Researcher: What surface does the binder cover on this target, a GLPGLI family protein from Chryseobacterium? The binder is a 78-residue minibinder.

Target sequence: MKKITLLLLILCFNALFSQKEEMFKETYFPVKYVLKSSKDTIKTKILNIGFYSNEEFSPATYIKQMTVLDPSGNKVKVPENNILYLEIVDLKKVKRKFVDAKSIISKDLGLVQIIYSGKKTDWYRKSSYSGSIYTYKTDDVDYLKFHKDKSMMEIHFDIPGAKYQIKEKFYNYPDLALLIDNMVEDTDLLKVLKLYDKK

Starting binder: GPFTPEQEEILAKIAKAATDWRAFIIQVRVGAENEDVFRDHFGISPEEGEEGLKEGLELIARQFAELIALLQEADELF

Modelled complex:
Amino acid sequence: MKKITLLLLILCFNALFSQKEEMFKETYFPVKYVLKSSKDTIKTKILNIGFYSNEEFSPATYIKQMTVLDPSGNKVKVPENNILYLEIVDLKKVKRKFVDAKSIISKDLGLVQIIYSGKKTDWYRKSSYSGSIYTYKTDDVDYLKFHKDKSMMEIHFDIPGAKYQIKEKFYNYPDLALLIDNMVEDTDLLKVLKLYDKK
Amino acid sequence: GPFTPEQEEILAKIAKAATDWRAFIIQVRVGAENEDVFRDHFGISPEEGEEGLKEGLELIARQFAELIALLQEADELF
Repeated sequence: MKKITLLLLILCFNALFSQKEEMFKETYFPVKYVLKSSKDTIKTKILNIGFYSNEEFSPATYIKQMTVLDPSGNKVKVPENNILYLEIVDLKKVKRKFVDAKSIISKDLGLVQIIYSGKKTDWYRKSSYSGSIYTYKTDDVDYLKFHKDKSMMEIHFDIPGAKYQIKEKFYNYPDLALLIDNMVEDTDLLKVLKLYDKK
Repeated sequence: GPFTPEQEEILAKIAKAATDWRAFIIQVRVGAENEDVFRDHFGISPEEGEEGLKEGLELIARQFAELIALLQEADELF
């Protein structure tokens, strides 16, 4: 191994493994939710199932079921399929809103996250997970709904061709098409959709 | 920059692989340290938890081997 290559690798490993780790602890986030069986909003705390950090939000928190606290402080499990609306605020104050997919996009998927609600488009994300508690991996399928014709596009950002699929809907707007070509992360799509709202 | 495209590509792959490996080690440790909470939430038995831990440790070892292979490939490019 060349001297320069070895130095770079040592520096990379030191940077990655020199970070101070937080002490992991059982962590609860503020939650409010509405069950399909009731019109009442329930406000309590939800146990975050944080595999990478107990303080960082994970979709395992609500997929298939969620664990919340009752008024006495006891843990109660609520199946995902019983939930009409769910709102979670993490420790960094990031608010995430979820809605029953059947009620909003006519798909029997359980809860989808509302990523963007705009004048001309809505963006929903269905998260799923696989593996054990130690090998947990999240997979996402995204749905982009266009209000004008009520069409909906299913997007898989993890496969080739996602940019082309999205770009086809915006071919009449060269500025948006260019932004789509230059997307690095899936969240870059938010800029495209916000600009599209102004067209 | 001072690097060829091939050198930049392999460095990016190494950085990603090292980051993923570290993240997965942390995930397995968090799972083991909080196993009672996670097993209760997911509704799994202690035996299923033990098998899952074994699978997690095997995956960590596999990811490390992949990282080593990338480092060996980089040695040919630098």

Modeller: It covers a largely hydrophobic surface formed by the target's loops around I49 to Y52 and I133 to Y136, the neighbouring strands, and a helical stretch near the N-terminus. The binder's first helix makes most of the contacts, supported by the second. All structures and binding outcomes here are computed, and none has been measured.

Researcher: Suppose the first step swaps H41R into the binder. Would that be an upgrade?

Modeller: No, a large predicted downgrade. H41, in the first helix, rests against target I49 and M66 and hydrogen bonds to T67 and the backbone of A60, while its own backbone bonds to Q65. The arginine variant has no reliable pose, but a long, charged side chain probably fits poorly where the compact ring sits. The start remains the working design.

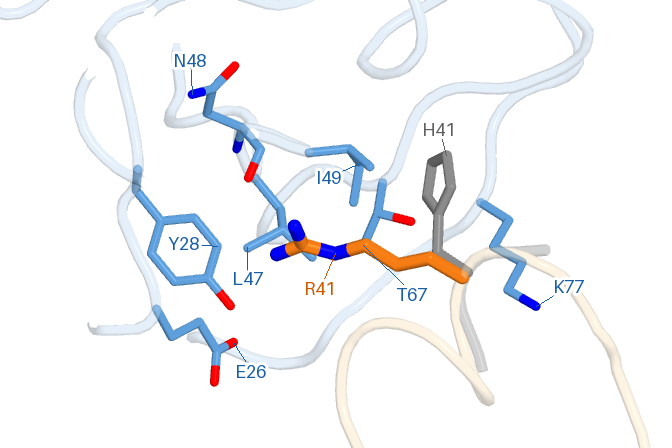
H41R laid onto the earlier design's pose, with the old side chain gray, the new one orange, and target residues including I49, T67 and K77 blue. Throughout, dashed lines are the polar contacts of just the one model drawn; only those that persist from model to model count as bonds in the text.

Researcher: How would you characterise the outcome of F42Y?

Modeller: Predicted binding is impaired. Binder F42 lies among target I49, F51, Y129 and I133. Tyrosine only adds a hydroxyl, but that group may be costly to bury in such nonpolar surroundings. There is no dependable bound structure to check this against.

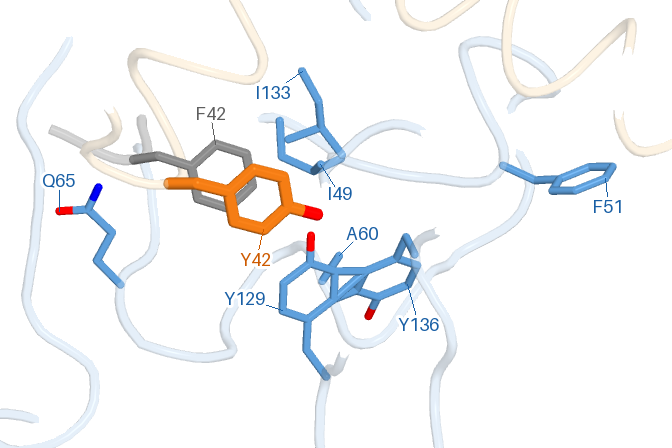
F42Y with target residues including I49, F51, Y129 and I133.

Researcher: Is it fair to say that V37E outperforms the working design?

Modeller: No, it is predicted to underperform. V37, also in the first helix, only grazes target E26 and L47. Glutamate could bring a negative charge close to E26 and be repelled, although the variant's placement is uncertain.

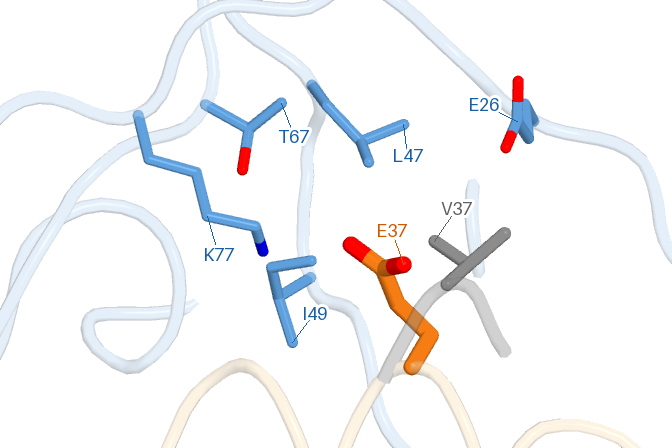
V37E with target residues including E26, L47 and I49.

Researcher: Does H41F hurt binding?

Modeller: Yes, it hurts modelled binding. Phenylalanine keeps a flat ring that might lie against target I49 and M66, but lacks the nitrogens that let histidine's side chain hydrogen bond. No trustworthy pose emerges, so I can only infer that a ring alone is insufficient.

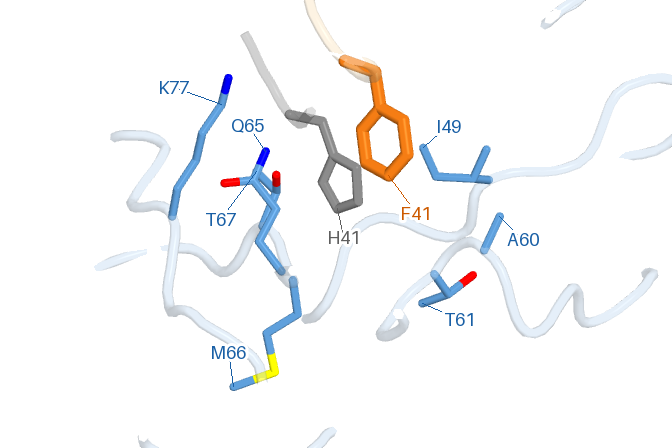
H41F with target residues including I49, A60, M66 and T67.

Researcher: How would G52L change engagement with the target?

Modeller: It leaves predicted engagement about the same. G52, in the binder's second helix, scarcely reaches target S132 and Y134, and leucine settles against both. Elsewhere, binder A23 loses target Y52, binder F42 loses target F51, and binder Q27 loses its hydrogen bond to the backbone of target Y136. The gains and losses may cancel, and the mutation is not kept.

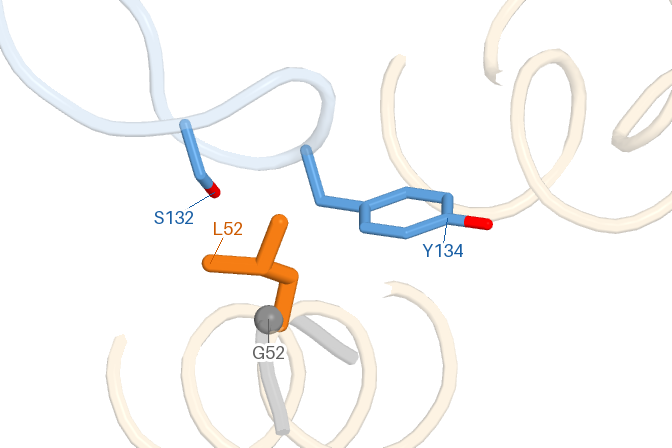
G52L with target S132 and Y134.

Researcher: Would swapping in G56I be an upgrade?

Modeller: No, the prediction is a large downgrade. Binder G56, a turn further along, brushes target Y134 and T135. The variant cannot be placed with confidence. Possibly the absence of a side chain lets the helix approach this loop, and bulky isoleucine gets in the way.

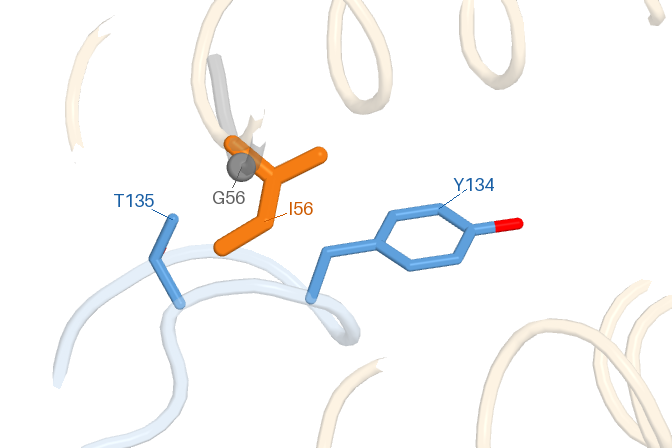
G56I laid onto the earlier design's pose, with target Y134 and T135.

Researcher: What is the binding outcome of H41L?

Modeller: Binding is expected to be impaired. Leucine could offer target I49 and M66 a hydrophobic surface, but its side chain cannot hydrogen bond to A60 or T67, and the pose is unresolved. Taken with arginine and phenylalanine, this suggests that the site favors histidine's combination of compact shape and polarity.

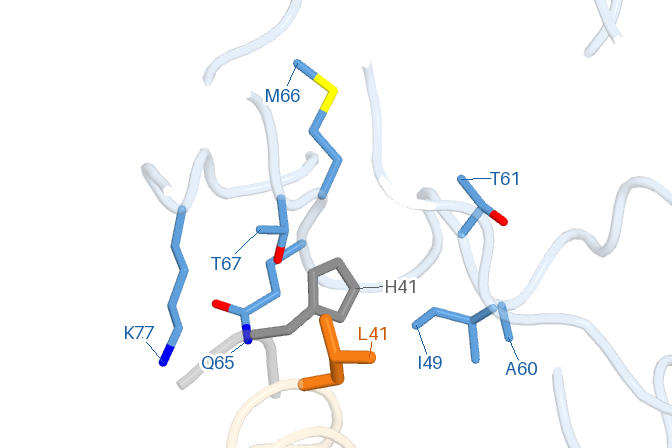
H41L with target residues including I49, A60, M66 and T67.

Researcher: Does the R39P variant outperform the working design?

Modeller: No, it underperforms in the predictions. Binder R39 has no persistent contact with the target, and the variant has no reliable pose, so contacts don't explain this. Proline lacks the backbone hydrogen that a helix needs, and may distort the stretch carrying binder F38, H41 and F42.

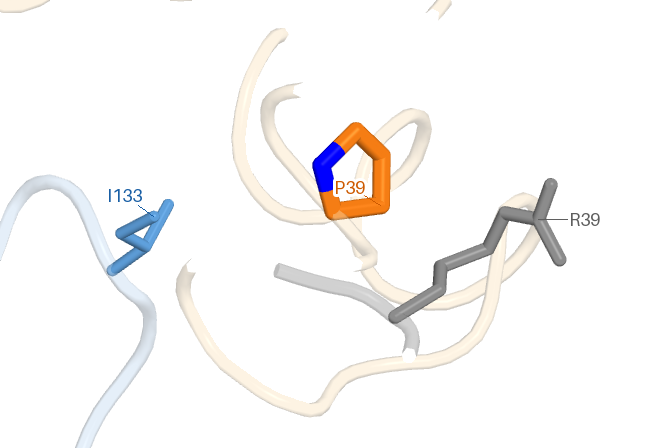
R39P with target I133.

Researcher: Does G31V hurt binding?

Modeller: No, it helps predicted binding greatly. G31, in the first helix, makes only glancing contact with target Y134, whereas valine nestles against F51, I133 and Y134. A small hydrophobic branch seems to fill a vacant space between the target's loops. This variant becomes the working design.

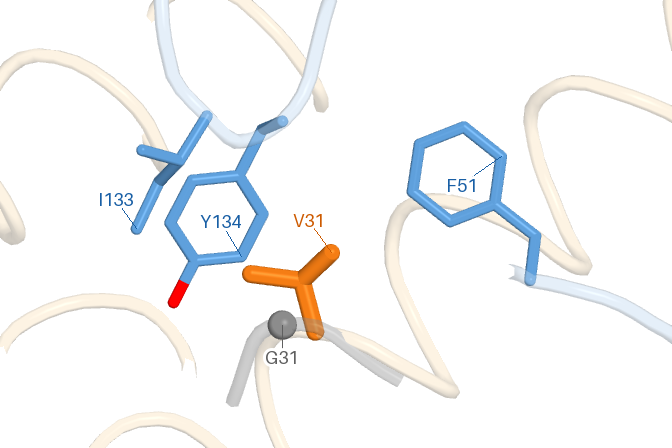
G31V with target F51, I133 and Y134.

Researcher: How would F24Q in the binder change engagement?

Modeller: It strengthens modelled engagement. The phenylalanine, in the first helix, leans on target T135. Glutamine instead hydrogen bonds to the backbone of target Y134, and nearby binder Q27 gains a bond to the backbone of target I133. This edge of the loop appears better served by an amide than by a nonpolar ring. F24Q joins G31V in the working design.

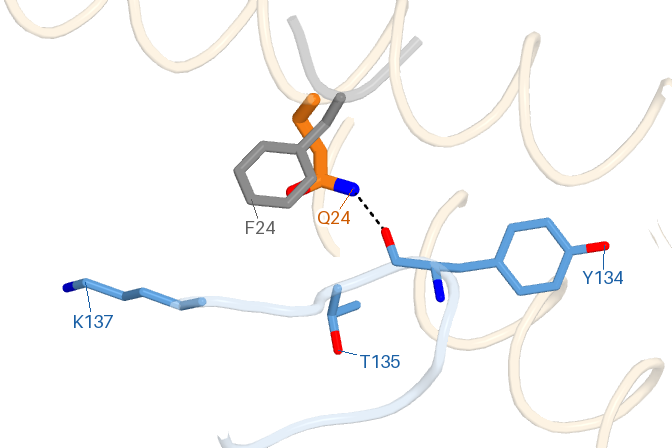
Binder F24Q with target Y134, T135 and K137.

Researcher: Suppose V28Y goes in. Is that an upgrade?

Modeller: No, a predicted downgrade. Either side chain at this first-helix position rests on target Y134. With tyrosine, binder V30 gains target F51, but binder F38 loses target F24 and binder H41 loses target T61. The larger ring finds no new partner and may nudge the helix out of its seat, so valine stays.

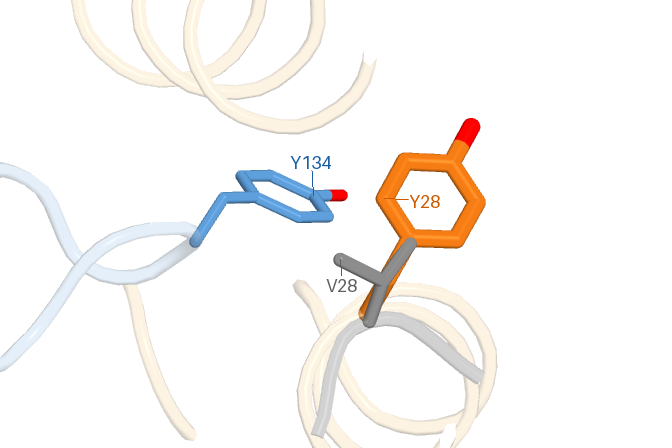
V28Y with target Y134.

Researcher: Characterise the outcome of Q72E.

Modeller: Computed binding is essentially unchanged. Q72, in the second helix, just skims target T5, and glutamate holds no lasting contact. Binder V30 picks up target F51 without evident benefit. Position 72 looks too peripheral for this charge to matter, and the mutation is not carried forward.

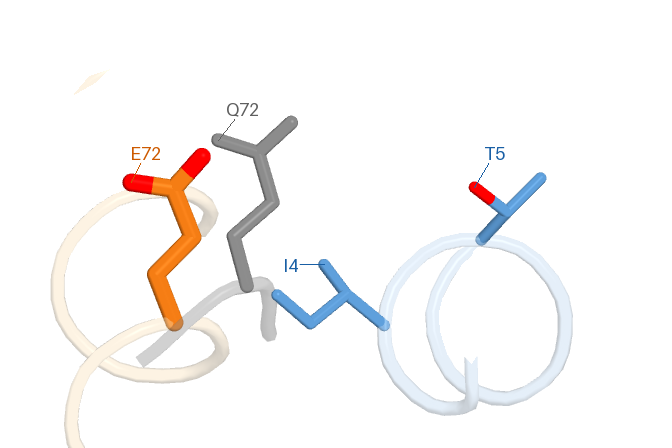
Q72E with target I4 and T5.

Researcher: Would you say that L71Y outperforms the working design?

Modeller: No, predicted performance is on par. Binder L71 meets L8 and L9 in the target's N-terminal helix, while tyrosine meets L7 and I10. Binder R22 also gains a hydrogen bond to the backbone of target F17 and stops packing against target L16. This looks like an even exchange, and the working design keeps leucine.

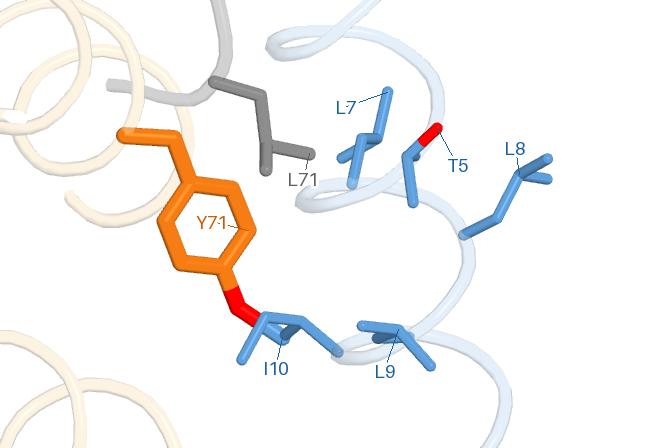
L71Y with target residues including L7, L8, L9 and I10.

Researcher: Does F42L hurt binding?

Modeller: Yes, it is predicted to hurt. In the working design, F42 reaches target I49, A60, Y129 and I133, and leucine retains only I133. Binder Q27 gains contact with target Y52, and binder V30 with target F51, but binder A23 and H41 lose target Y52 and T61 respectively. Leucine is hydrophobic too, yet apparently too small to span this pocket.

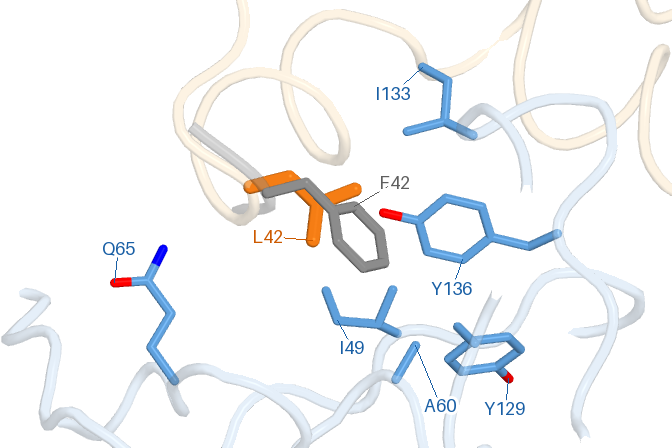
F42L with target residues including I49, A60, Y129 and I133.

Researcher: What would I44A do to engagement?

Modeller: It strengthens predicted engagement. I44, in the loop between the binder's helices, presses against target I133, which alanine hardly reaches. Elsewhere, binder Q27, V30 and F42 gain packing with target T135, F51 and Y136 respectively, while binder A23 loses target Y52 and binder V31 loses target F51. Trimming the side chain may let the first helix settle more favorably, though the contacts don't establish that. The working design takes on I44A.

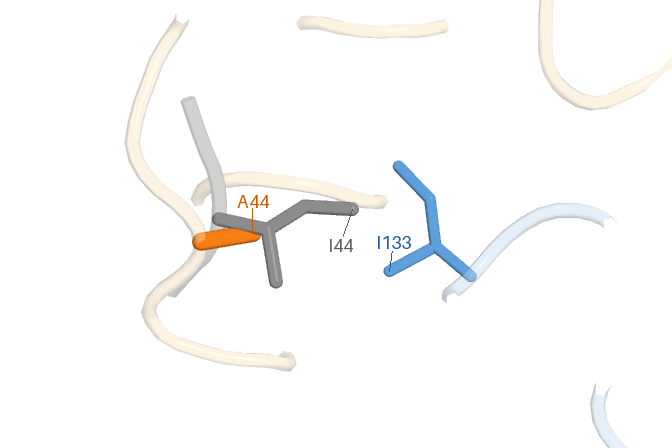
I44A with target I133.

Researcher: Suppose the next step is F42W. Would that be an upgrade?

Modeller: No, a large downgrade in predicted binding. Binder F42 now touches target I49, Y129, I133 and Y136. Tryptophan keeps I133 and Y136 and adds A60, but gives up I49 and Y129. New packing and a backbone hydrogen bond from binder A23 to target Y52 do not make up for it. Since tyrosine and leucine also fare worse, the pocket seems closely matched to phenylalanine.

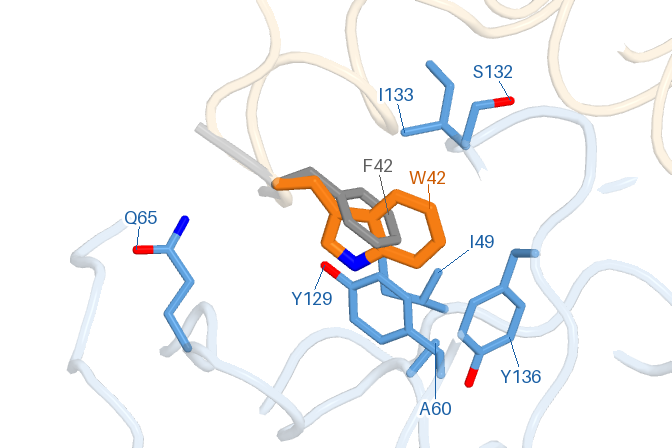
F42W with target residues including I49, A60, Y129, I133 and Y136.

Researcher: Which design ranks best overall?

Modeller: The one carrying F24Q, G31V and I44A. Its predicted binding is far better than that of the start, and its interface is modelled with confidence.

Final binder: GPFTPEQEEILAKIAKAATDWRAQIIQVRVVAENEDVFRDHFGASPEEGEEGLKEGLELIARQFAELIALLQEADELF

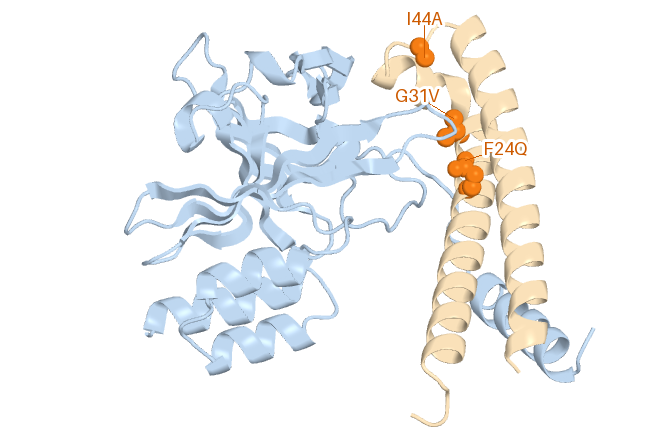
The whole final complex, with the target pale blue, the binder pale orange, and the side chains that differ from the start as orange spheres.

Researcher: What does this target want from a binder?

Modeller: The predictions favor a first helix that lays closely fitted hydrophobic side chains against the target's I49, F51, I133 and Y134. On the binder, that means valine at 28, 30 and 31 and phenylalanine at 38 and 42, although 30 and 38 are supported by contacts alone. They also favor polar groups where the target offers hydrogen bonds: glutamine at binder 24 and 27 for the backbone of the loop around target Y134, and histidine at binder 41 for target A60 and T67. At binder 44 and 56, alanine and glycine respectively rank above isoleucine.

The changes at binder 52, 71 and 72 make little predicted difference. The predictions disfavor replacing binder H41 or F42, adding bulk at 28 or 56, putting an acid at 37 near target E26, and interrupting the first helix with proline at 39.